Student: The target is a WXG100 family type VII secretion target from Microbacteriaceae: MTGQLGMIPDEVDELATQLDGKAGDLDTVLTTLTTKLQSTTWVGADYNRFEEQWTGTIAQNLRNAAEQMRTAASAAREDAENQRIASS

The starting nanobody, numbered sequentially, is: QVQLVESGGGLVQPGGSLRLSCAASGIIGTIIVMGWYRQAPGKQRELVARSIPEGRTAYADSVKGRFTISRDNDKSTVYLQMNSLKPEDTAVYYCNILHQQIGARYVEPSWGQGTQVTVSS

Predicted structure:
Amino acid sequence: MTGQLGMIPDEVDELATQLDGKAGDLDTVLTTLTTKLQSTTWVGADYNRFEEQWTGTIAQNLRNAAEQMRTAASAAREDAENQRIASS
Amino acid sequence: QVQLVESGGGLVQPGGSLRLSCAASGIIGTIIVMGWYRQAPGKQRELVARSIPEGRTAYADSVKGRFTISRDNDKSTVYLQMNSLKPEDTAVYYCNILHQQIGARYVEPSWGQGTQVTVSS
Repeated sequence: MTGQLGMIPDEVDELATQLDGKAGDLDTVLTTLTTKLQSTTWVGADYNRFEEQWTGTIAQNLRNAAEQMRTAASAAREDAENQRIASS
Repeated sequence: QVQLVESGGGLVQPGGSLRLSCAASGIIGTIIVMGWYRQAPGKQRELVARSIPEGRTAYADSVKGRFTISRDNDKSTVYLQMNSLKPEDTAVYYCNILHQQIGARYVEPSWGQGTQVTVSS
């Protein structure tokens, strides 16, 4: 039955859970590296450029990716639930 | 919500002193790093002084020996004592903190509005 429907809803829910977990890993990367950067004894023009690139680009991209992964997880759970309802 | 309020800027003669203060409010969590940046007109913002965990500090070479950063964790306040001021210290000085609110997914920076320091010959 489920193979002919294009998904197994419980497995799609498991994928969504992994997406949320990996989004949390990205949050940890962001926290760990931002804290390390600002806790490192480093000053000067090279530091100022690196810090601007980190905060203005890299960190923002990590936040966006984590948010996108969470959005994808929510969408996947919604699709799994819709499939359950259609198959009931 | 986090707010940073700088004070202590102003006009001073070369060789004079100023003490900047920055009070943070609205923090429900941990302040990890506090610091001062400055930006002169037409120039990029630069790190001036930073109070790092475990009592460590960092200073730009141009201010070493003249500026001293300190913090009062009980008041969530960071200070910058600026001595032997020079015309090249003229800039808007910004307070910055790195913090994590309780329940937040990651650390975030917050910036003050800036306070003008003018060293006039």

Tutor: Every structure and binding outcome here is a prediction, with no experimental measurement behind it.

Student: What is the expected binding outcome of the nanobody swap Arg50Trp?

Tutor: Probably greatly diminished binding. In CDR2, Arg50 lies against the target's Gln38, hydrogen-bonds to its Tyr47 and forms a salt bridge with its Glu51. Tryptophan yields no reliable pose, plausibly because a bulky, neutral ring cannot replace that charge pairing.

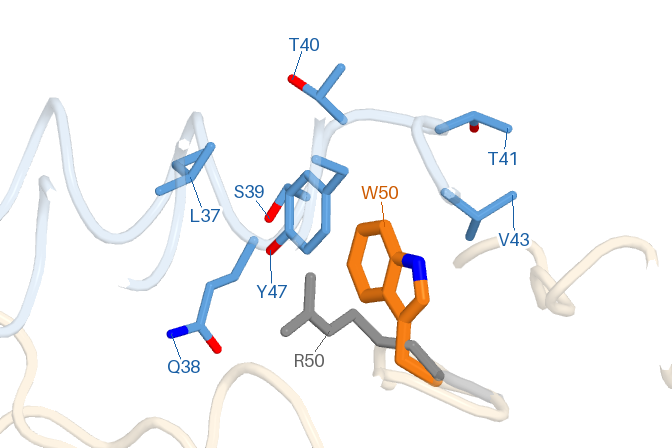
Arg50Trp overlaid on the earlier pose near target Gln38 and Tyr47, with the old side chain gray, the new orange and target residues blue. Here and below, any dashes link polar atoms that lie close in one sampled model; some don't hold up in repeat predictions, and the text doesn't count them.

Student: Does Ala58Val tend to improve or spoil predicted binding?

Tutor: It tends to improve it, so this becomes the running best. Ala58 in CDR2 only grazes target Val43, while valine also brushes Thr41 and Trp42 in that loop. Framework Gln44 gains contact with target Asn48, though Arg50 stops packing against Tyr47. A little more hydrophobic bulk may suit the loop.

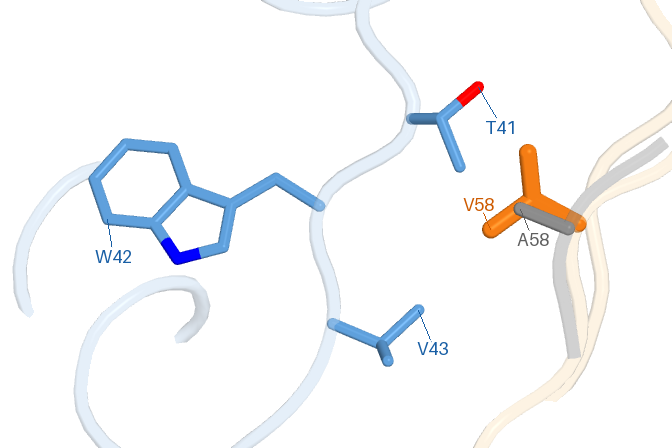
Ala58Val beside target Thr41, Trp42 and Val43.

Student: Good or bad for predicted binding: Ile28Thr/Ile52Met?

Tutor: Good, and both swaps carry forward. Position 28 in CDR1 makes no lasting contact either way. In CDR2, Ile52 touches target Ser39, flexible methionine also reaches Thr40, and Val58 now settles against Thr41 and Val43. A closer loop fit may explain the gain, but neither swap is isolated.

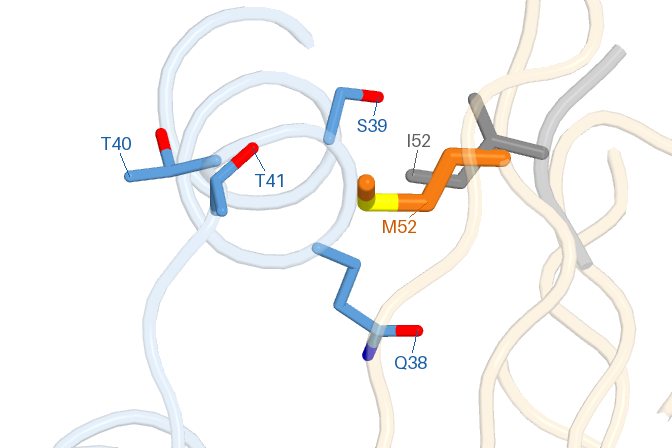
Ile52Met near target Ser39 and Thr40.

Student: Is modelled binding worse or better with Met52Ala/Tyr106Arg?

Tutor: Worse. Alanine gives up methionine's packing, and Val58 loosens from the loop. In CDR3, Arg106 keeps tyrosine's contacts with target Asp27, Leu30 and Arg63 and adds salt bridges to Asp27 and Glu67, but sits near the positive Arg63 and Arg70. Repulsion or lost packing could outweigh those bridges.

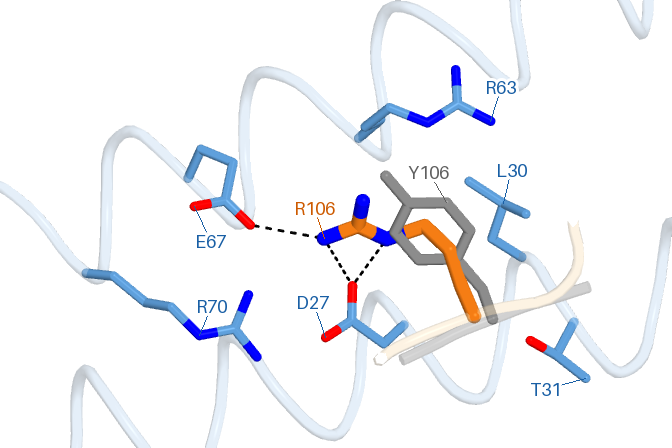
Tyr106Arg among target Asp27, Leu30, Arg63, Glu67 and Arg70.

Student: Is the Arg105Asp/Tyr106Arg variant predicted to bind worse than the running best?

Tutor: Yes, far worse. Arg105 rests against target Asp27 and Arg70. Aspartate loses that packing and puts negative charge near Asp27, which probably repels it. Arg106 bridges to Asp27 again, without rescuing the pair.

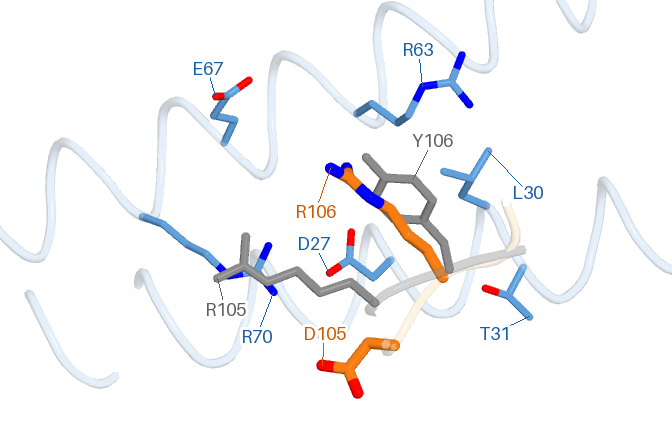
Arg105Asp/Tyr106Arg near target Asp27, Arg63 and Arg70.

Student: What is the expected outcome of Val33Asn/Leu98Lys?

Tutor: Probably diminished binding. Val33 in CDR1 and Leu98 in CDR3 both sit against target Gln38, with leucine also touching Thr34. Asparagine hydrogen-bonds to Gln38 and lysine bridges to Glu51, but leucine's Thr34 contact goes, as does Val107's hold on target Thr31. The polar gains may not repay the lost packing.

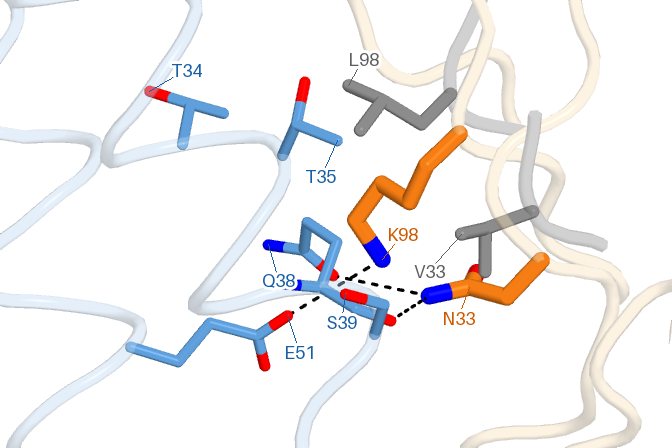
Val33Asn/Leu98Lys near target Thr34, Gln38 and Glu51.

Student: Would Gln101Leu/Val107Pro improve or spoil binding in the predictions?

Tutor: It tends to spoil it. Position 101 in CDR3 has no stable contact before or after. Val107 nestles against target Thr31 and Thr34 and makes a backbone hydrogen bond to Thr31. Proline, which lacks a backbone NH, loses that bond and the Thr34 contact, making it the likelier cause.

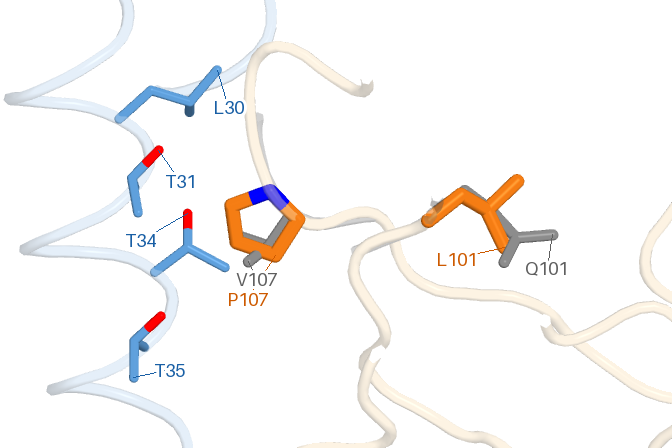
Gln101Leu/Val107Pro, with target Thr31 and Thr34.

Student: Good or bad for modelled binding: Leu98Ile/Arg105Lys?

Tutor: Very bad, with no dependable pose. Isoleucine branches closer to the backbone, which could disturb leucine's fit against target Thr34 and Gln38. Lysine keeps the charge near Asp27 but lacks arginine's broad, flat tip. Either might be responsible.

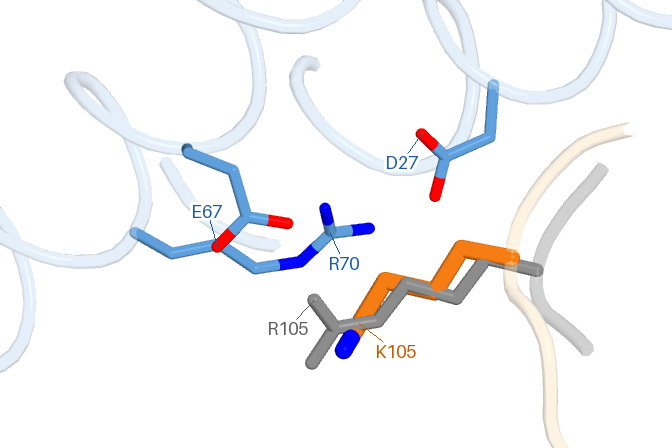
Arg105Lys near target Asp27, Glu67 and Arg70.

Student: Is predicted binding worse or better with Leu98Ile/Tyr106Trp?

Tutor: Much worse, and again the pose is uncertain. Tryptophan might crowd tyrosine's site by target Asp27, Leu30 and Arg63. Leu98Ile recurring casts suspicion on it, although it never appears alone.

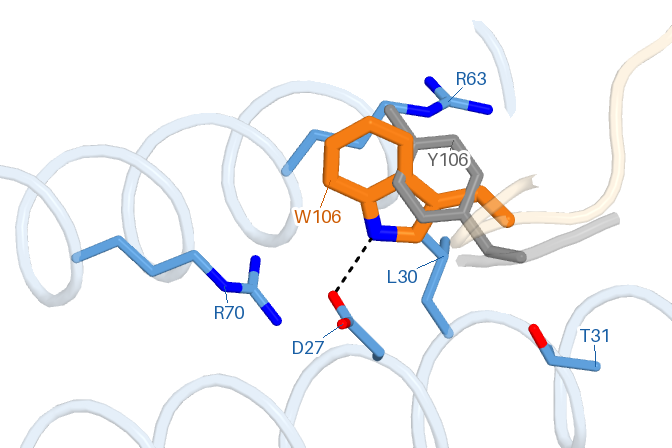
Tyr106Trp near target Asp27, Leu30 and Arg63.

Student: Should we expect Tyr59Met/Val107Thr to bind worse than the running best?

Tutor: Yes, worse. Position 59 in CDR2 only skims target Val43 with either residue. Thr107 keeps the backbone bond to Thr31 but loses Thr34, hinting that this spot prefers a nonpolar side chain. New contacts from binder Arg56 to target Thr41 and binder Leu98 to target Thr35 apparently don't compensate.

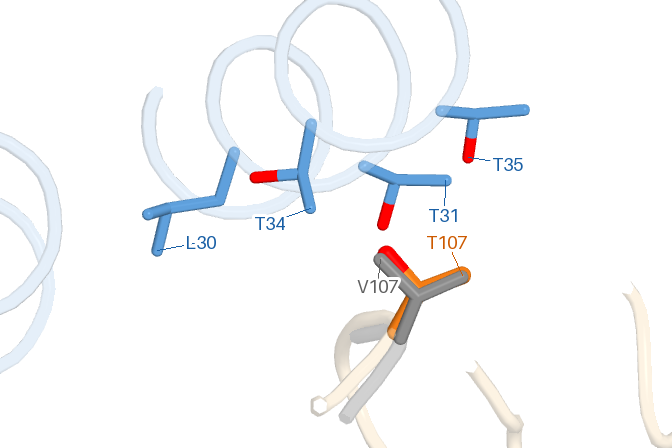
Val107Thr beside target Thr31 and Thr34.

Student: What binding outcome is expected for Arg50Asp/Val58Ile?

Tutor: Probably greatly diminished binding, in a different pose. Asp50 pairs with target Arg63 instead of Glu51, and Ile58 leaves the loop for target Thr55, Ala59 and Gln60. Aspartate would repel Glu51 in the original arrangement, which may drive the move.

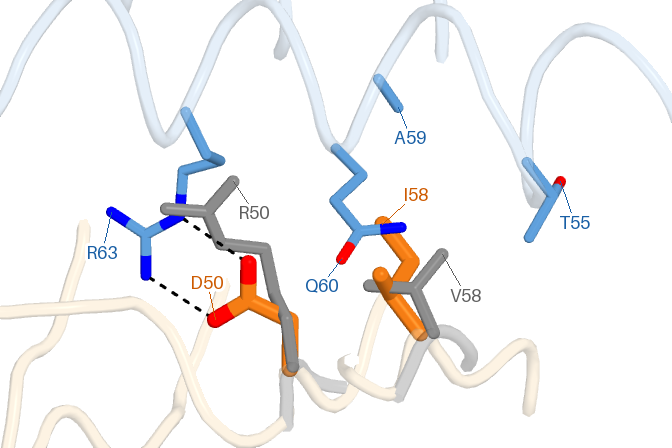
Arg50Asp/Val58Ile near target Thr55, Ala59, Gln60 and Arg63, with the old binder overlaid on the new pose.

Student: Does Gln100Met/Pro109Asn tend to improve or spoil modelled binding?

Tutor: It tends to improve it, and both CDR3 swaps join the running best. Met100 loses glutamine's faint touch on target Thr31. Pro109 has no steady partner, whereas asparagine's amide hydrogen-bonds to target Gln38, and Leu98 gains Thr35. Adding a bond while preserving packing may help, though the swaps share the credit.

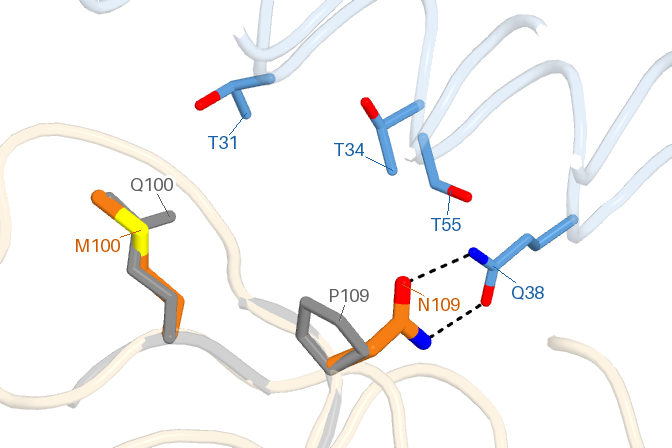
Gln100Met/Pro109Asn near target Thr31 and Gln38.

Student: Good or bad for predicted binding: Val58Trp/Leu98Lys?

Tutor: Very bad; no convincing pose emerges. Tryptophan may be too large for valine's place by target Thr41 and Val43, while lysine puts a charge where leucine lies along Thr34, Thr35 and Gln38. Their effects can't be separated.

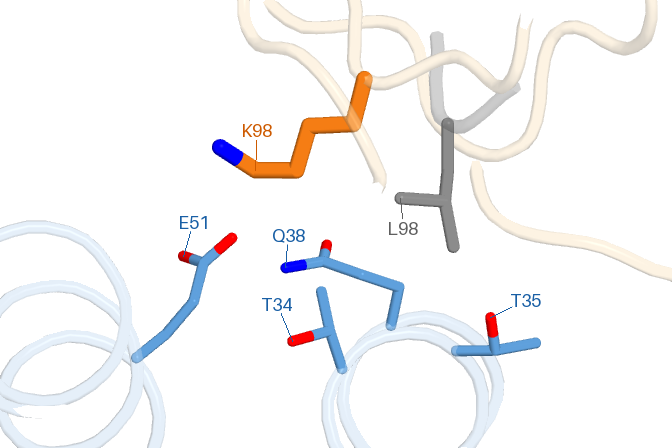
Leu98Lys near target Thr34, Thr35, Gln38 and Glu51.

Student: Is computed binding worse or better with Tyr106Val?

Tutor: Neither; about unchanged, so tyrosine stays. Valine keeps target Asp27 and Leu30 but no longer reaches Arg63, while framework Leu47 gains target Val43. The aromatic ring therefore seems dispensable.

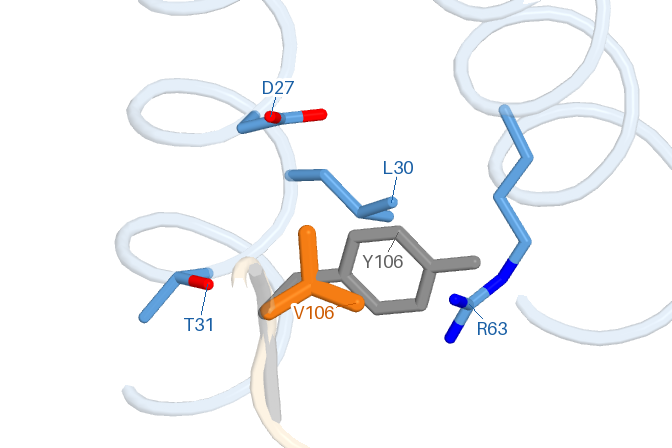
Tyr106Val near target Asp27, Leu30 and Arg63.

Student: Is Tyr59Leu/Tyr106Val predicted to bind worse than the running best?

Tutor: No, they're comparable, and neither swap is kept. Val106 again loses only target Arg63, and Leu59 grazes Val43 as tyrosine does. Position 59 appears to contribute little.

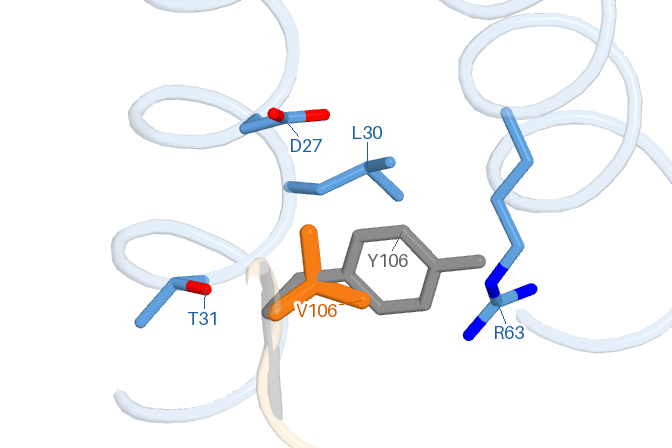
Tyr106Val with target Asp27, Leu30, Thr31 and Arg63.

Student: What is the expected outcome of Ile32Phe/Arg50Leu?

Tutor: Probably greatly diminished binding, without a trustworthy pose. Ile32 in CDR1 has only a glancing contact with target Thr35. Leu50 can supply neither arginine's hydrogen bond to Tyr47 nor its salt bridge to Glu51. That loss fits the other position 50 variants, though phenylalanine may contribute.

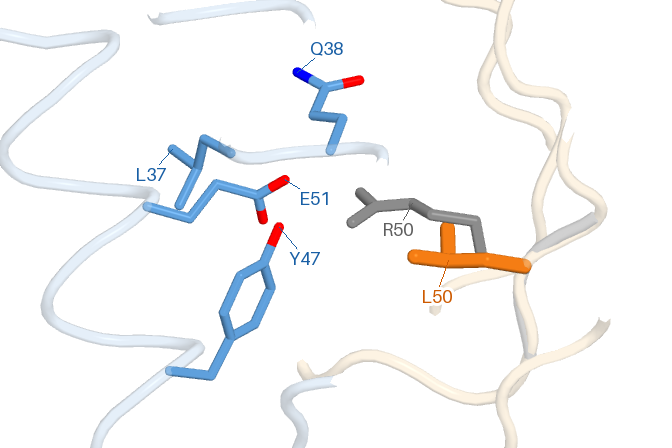
Arg50Leu overlaid on the earlier pose near target Gln38, Tyr47 and Glu51.

Student: Which design is best overall?

Tutor: Ile28Thr/Ile52Met/Ala58Val/Gln100Met/Pro109Asn is predicted to bind far better than the start, with a confidently modelled interface: QVQLVESGGGLVQPGGSLRLSCAASGITGTIIVMGWYRQAPGKQRELVARSMPEGRTVYADSVKGRFTISRDNDKSTVYLQMNSLKPEDTAVYYCNILHMQIGARYVENSWGQGTQVTVSS

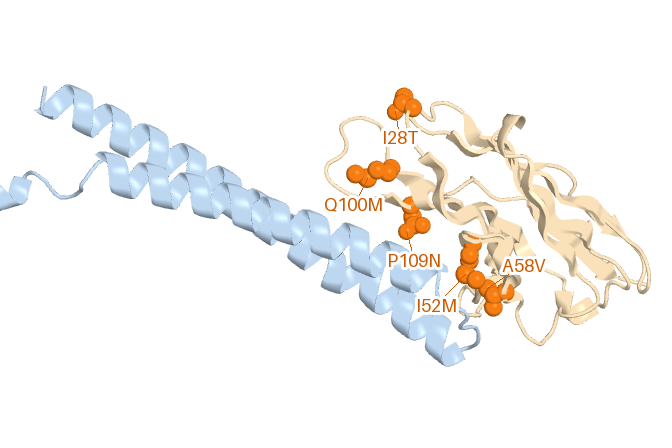
The final complex, with the target pale blue, the binder pale orange and side chains changed from the start as orange spheres.

Student: What does this target want from a binder?

Tutor: The predictions favor Arg50 reaching target Tyr47 and Glu51, with framework Tyr37 also hydrogen-bonding to Glu51 and Leu47's backbone to Asn48. Along the target helix from Thr31 to Gln38, they favor nonpolar Val33, Leu98 and Val107, plus Asn109 bonding to Gln38. Around target Ser39 and the following loop, Met52 and a modest hydrophobic residue, Val58, fit well, while Arg56 bonds to Ser39's backbone.

They also favor Arg105, which finally bridges to target Glu67, and either tyrosine or valine at 106 against target Leu30. They discourage replacing Arg50 and, less certainly because the swaps come paired, lysine or isoleucine at 98, aspartate at 105, arginine at 106, proline or threonine at 107, and tryptophan at 58 or 106.